Q: What surface does the binder cover?

A: A patch of helices and connecting loops on an Ltp family lipoprotein from Pseudomonadota, where methionines and aromatic rings lie among polar side chains. Every structure and outcome here is computed rather than measured.

Q: The binder is an antibody Fv, numbered sequentially along each chain.

The target sequence is: MSRIDYGDISMKFMKIVVTTFLFVSASTWAGDLTGPQNNAARTAKQYLSMSGFSRDGLIQQLSSDAGDGFEISDATVAVDSLNVDWNHQAVKSAKQYLSMMGFSCKGLINQLSSSSGDQFTVEQATHGAKQSGGC

The starting design is: VH: QVHLQQSGAELLRPGTSVKMSCKASGYTSTILVIGWTKQRPGHGLEWIGDINVNDGYTNYNEKFKGKATLTADKSSSTAYMQFSSLTSEDSAIYYCARPRFISPIPAGMDYWGQGTSVTVSS VL: DIILTQDELSNPVTSGESVSISCRSSKSLLLDGGFSGLNWFLQRPGQSPQLLIYLASRRFSGVSDRFSGSGSGTDFTLEISRVKAEDVGVYYCQQFSGRLWTFGGGTKLEIK

Each variant is compared with the template, the best design so far. How does light-chain Y54N change binding?

A: This framework tyrosine hydrogen-bonds to target Q61 and the backbone of A66, and rests against A66. Predicted binding erodes sharply. Asparagine makes no lasting contact, probably because it is too short, and light-chain R58 loses its hydrogen bond to target Y47.

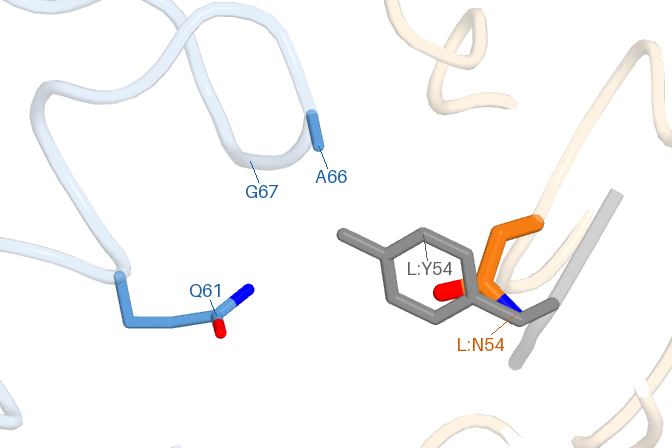
Light-chain Y54N near target Q61, A66 and G67, with the old side chain gray, the new one orange and the target blue. Dashes in these pictures mark polar contacts in a single prediction; the description keeps to bonds found in a majority of the models.

Q: Would light-chain L55K bind less well than the template?

A: L55, in CDR-L2, lies against target M50. Yes, it is predicted to bind far less well. No reliable pose emerges, though a charged lysine plausibly suits the greasy methionine poorly.

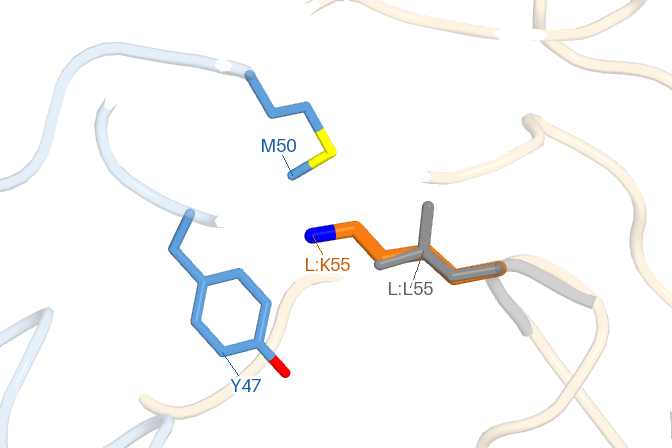
Light-chain L55K, laid onto the template's pose, with target Y47 and M50.

Q: If I introduce heavy-chain P106I, does binding go down?

A: This CDR-H3 proline touches target M100. No, predicted binding holds about steady, and the template stays. Isoleucine has no stable contact, and heavy-chain P104 also leaves M100. Heavy-chain Y57 and N59 pick up target F103 and M101, which may compensate.

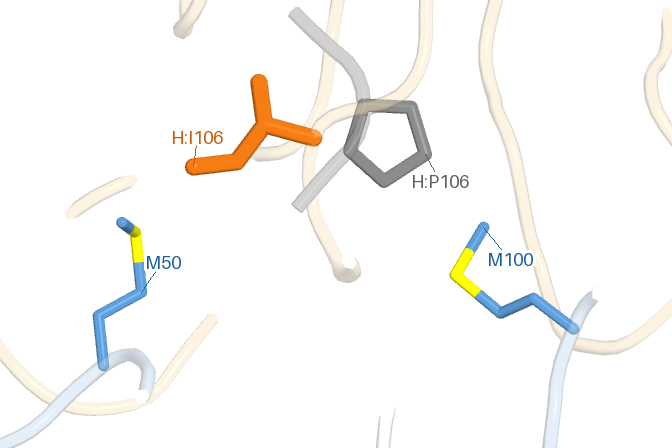
Heavy-chain P106I with target M50 and M100.

Q: What does heavy-chain T28A/Y57H/I102S/P104H do?

A: T28 grazes target S116, Y57 covers target M101 and G102, I102 meets target F53, and P104 nestles against target S93, Q96, Y97 and M100. Modelled binding weakens. A28 still grazes S116, while H57 and S102 only brush the target. H104 instead meets target F53 and D118, hydrogen-bonding to S51 and D118. Lost nonpolar contact may be the cost, but no single substitution can be blamed.

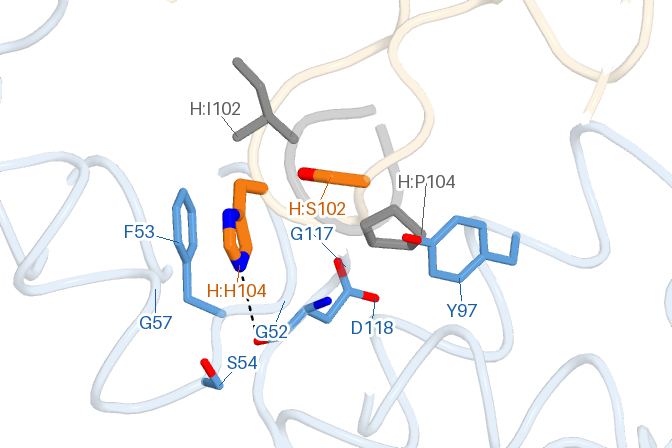
Heavy-chain P104H and I102S, with the old binder laid onto the new pose, near target F53, Y97 and D118.

Q: Is light-chain Y54F a better binder than the template?

A: It removes just the hydroxyl from the tyrosine that bonds to target Q61 and A66. No, it is predicted to be far poorer. Phenylalanine keeps no steady contact, the binder shifts, and heavy-chain I102 leaves target F53. The hydroxyl appears to anchor this edge of the site.

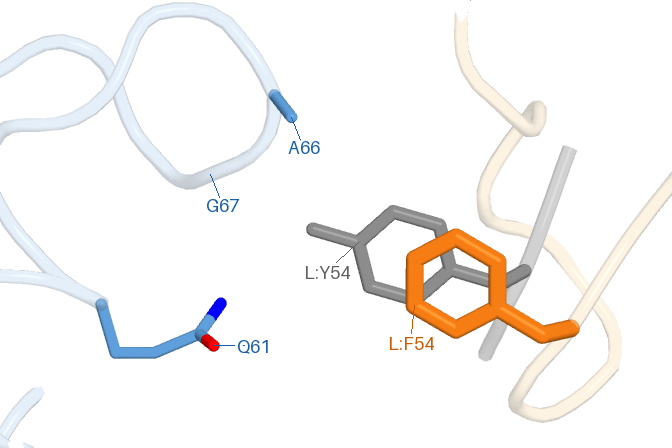
Light-chain Y54F with target Q61, A66 and G67.

Q: Does heavy-chain N59Y with light-chain Y54H retain less affinity?

A: N59, in CDR-H2, has no regular partner, while Y54 holds target Q61 and A66. Yes, computed affinity is much lower. Y59 finds no partner either, H54 only skims A66, and light-chain R58 loses its bond to target Y47. Histidine probably lacks tyrosine's reach, although N59Y could also contribute.

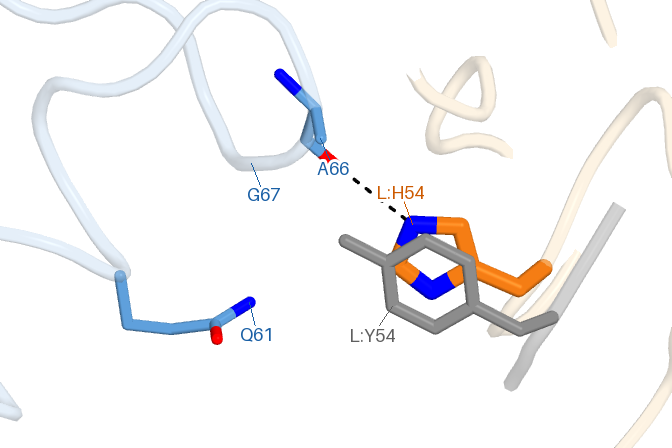
Light-chain Y54H with target Q61, A66 and G67.

Q: How does light-chain F35M change binding?

A: This CDR-L1 ring lies across target Q46, Y47 and M50. Predicted binding erodes badly. Methionine keeps only M50, suggesting that a flexible hydrophobic chain cannot replace the broad, flat ring.

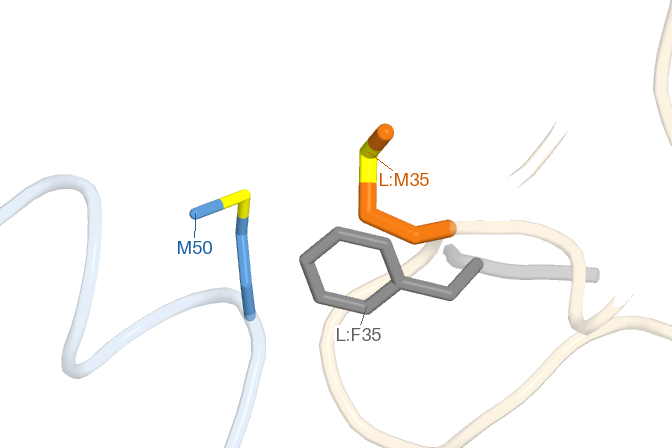
Light-chain F35M, with the old binder laid onto the new pose, beside target M50.

Q: Would heavy-chain F101L/I102V bind less well?

A: These CDR-H3 residues contact target M101 and F53, respectively. Yes, less well in the prediction. The pose moves: L101 bonds through its backbone to target Q111, V102 just reaches target S116, and heavy-chain P104 leaves target Q96 and Y97. The smaller pair may seat the loop less securely.

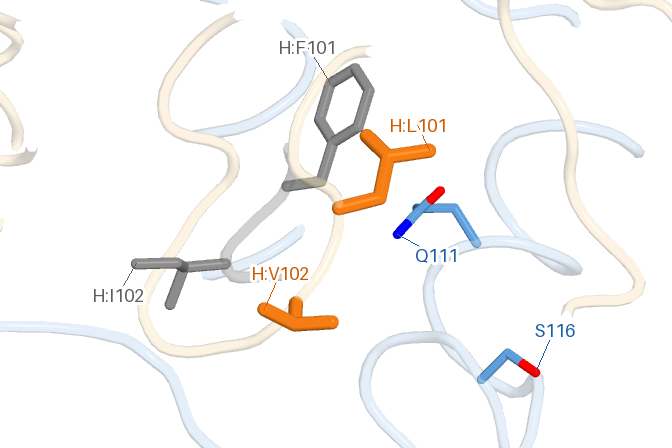
Heavy-chain F101L/I102V, with the old binder laid onto the new pose, near target Q111 and S116.

Q: If I introduce light-chain R99N, does binding drop?

A: This CDR-L3 arginine has no consistent target contact. No, predicted binding goes up, and this becomes the template. N99 forms a backbone-to-backbone hydrogen bond with target M100 and leans on M101, while heavy-chain Y57 gains target F103 and S104. A short, neutral side chain may let the loop approach the methionines more closely.

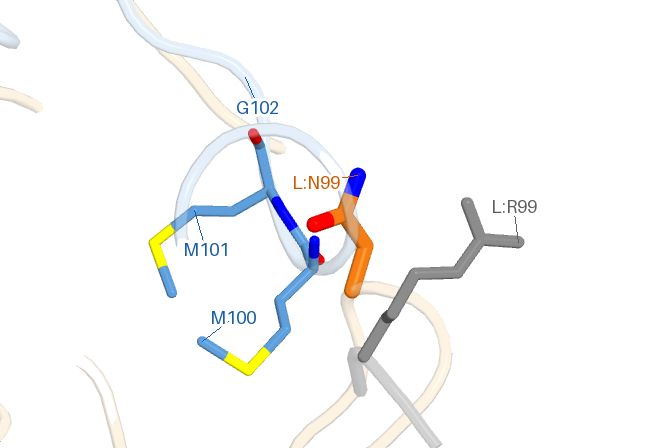
Light-chain R99N, with the old binder laid onto the new pose, beside target M100, M101 and G102.

Q: What does heavy-chain A107V do?

A: A107, in CDR-H3, makes no steady contact. The substitution weakens predicted binding, so it is not kept. Valine makes none either, and heavy-chain P104 loses target S51. The contacts offer little explanation beyond a possible change in loop shape.

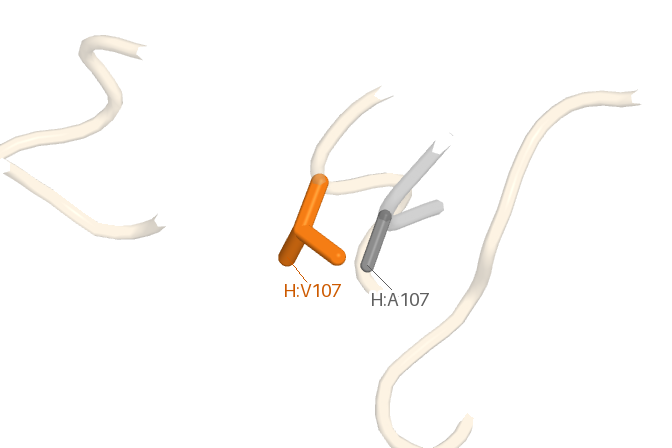
Heavy-chain A107V, with no target residue close enough to draw.

Q: Is heavy-chain L32S/P106N with light-chain Y54G/F96I a better binder?

A: L32 contacts target N110, Q111 and S114, P106 touches target M100, Y54 holds target Q61 and A66, and F96 spans target M100 and M101. No, it is modelled as far poorer. S32 only brushes the target, N106 hydrogen-bonds to Q61, G54 loses contact, and I96 keeps only M100. Removing the tyrosine is a likely cause, given the earlier variants, but it is not isolated here.

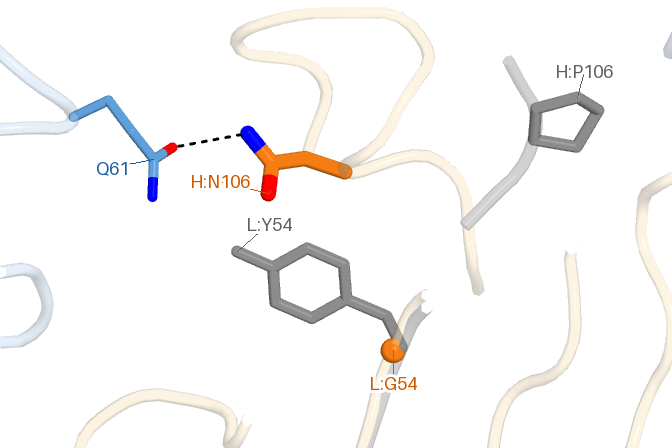
Light-chain Y54G and heavy-chain P106N, with the old binder laid onto the new pose, near target Q61.

Q: Does heavy-chain P104A with light-chain F96Y retain less affinity?

A: P104 now sits against target S51, S93, Q96 and Y97, and F96, in CDR-L3, against target M100 and M101. No, predicted affinity rises, and both substitutions enter the template. A104 keeps Q96 and Y97 and adds a backbone hydrogen bond to Y97, while Y96 keeps M100. Unlike proline, alanine has a backbone NH and lets the loop flex. That may help, though the two effects cannot be separated.

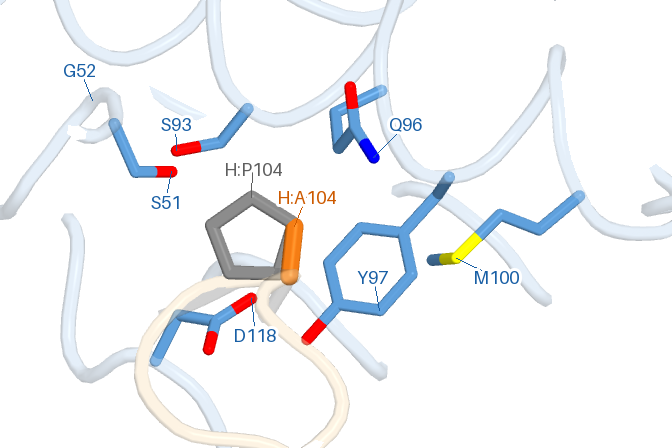
Heavy-chain P104A with target S51, S93, Q96 and Y97.

Q: How does heavy-chain I31L/S103G/I105V/A107V change binding?

A: I31, in CDR-H1, contacts target F103 and Q111. S103 touches target F53 and hydrogen-bonds to target S51, G52 and S93. I105 lies on target M50 and S51, and A107 has no partner. Predicted binding gets a boost, and all four are carried forward.

L31 meets target M101 and keeps a backbone bond to Q111. G103 gives up serine's hydrogen bonds, V105 retains M50 and S51, and V107 still has no partner. Heavy-chain I102 gains target Y47 and M50, so a slimmer loop tip may settle differently. No one substitution earns the credit, and A107V alone was unfavorable in an earlier template.

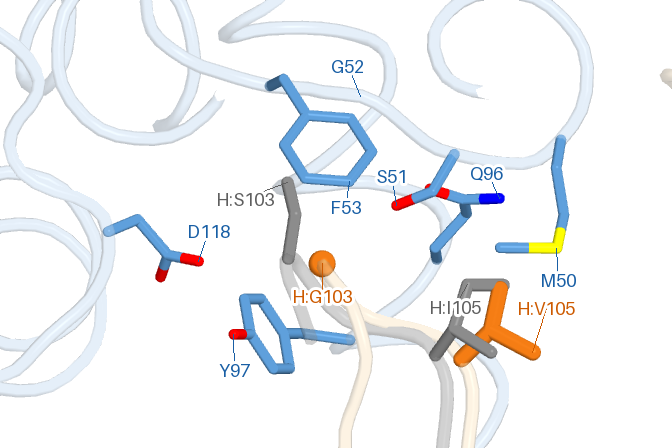
Heavy-chain S103G and I105V with target M50, S51, G52 and F53.

Q: Would heavy-chain S29N with light-chain N99L bind less well?

A: S29 grazes target S116, and N99 now hydrogen-bonds to the backbone of target S99. Yes, it is expected to bind less well. N29 still grazes S116, while L99 touches target M100 but cannot make asparagine's side-chain bond. That loss is the likelier cause, though S29N is not tested alone.

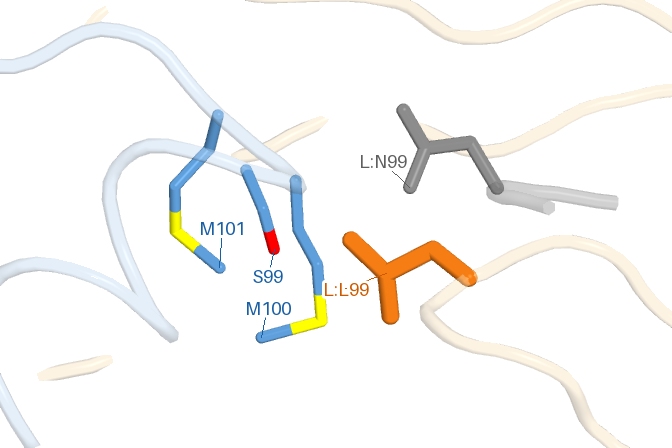
Light-chain N99L with target S99, M100 and M101.

Q: Which design is best overall?

A: The one with heavy-chain I31L/S103G/P104A/I105V/A107V and light-chain F96Y/R99N. It is predicted to bind far better than the starting design, with a confidently modelled interface.

Its sequence is: VH: QVHLQQSGAELLRPGTSVKMSCKASGYTSTLLVIGWTKQRPGHGLEWIGDINVNDGYTNYNEKFKGKATLTADKSSSTAYMQFSSLTSEDSAIYYCARPRFIGAVPVGMDYWGQGTSVTVSS VL: DIILTQDELSNPVTSGESVSISCRSSKSLLLDGGFSGLNWFLQRPGQSPQLLIYLASRRFSGVSDRFSGSGSGTDFTLEISRVKAEDVGVYYCQQYSGNLWTFGGGTKLEIK

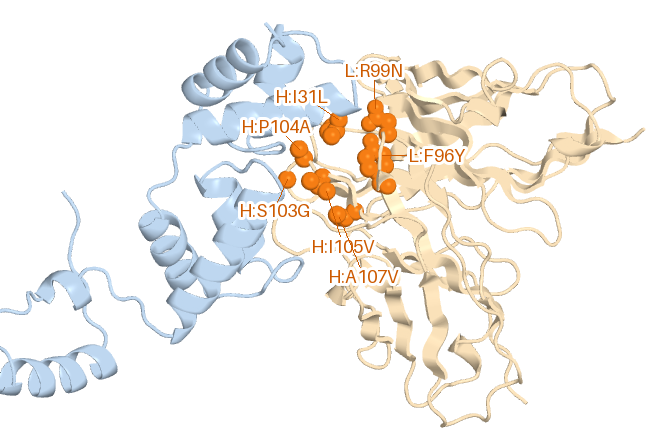
The whole final complex, with the target pale blue, the binder pale orange and side chains that differ from the start as orange spheres.

Q: What does this target want from a binder?

A: The predictions favor nonpolar cover for its methionines. Target M50 is surrounded by light-chain L31, F35 and L55 and heavy-chain I102 and V105. Target M100 and M101 meet heavy-chain L31, Y57, F101 and P106 and light-chain Y96, although P106 tolerates isoleucine.

They also favor specific polar partners around those patches: light-chain Y54 for the backbone of target A66, light-chain R58 for target Y47 and a salt bridge to D68, and light-chain N99 for the backbone of target S99. Small residues at heavy-chain 103 to 105 do well, though only combinations support this.

Above all, the predictions argue against replacing light-chain Y54, putting lysine at light-chain 55 or giving up the ring at light-chain 35. Shrinking heavy-chain F101 and I102 together is also disfavored.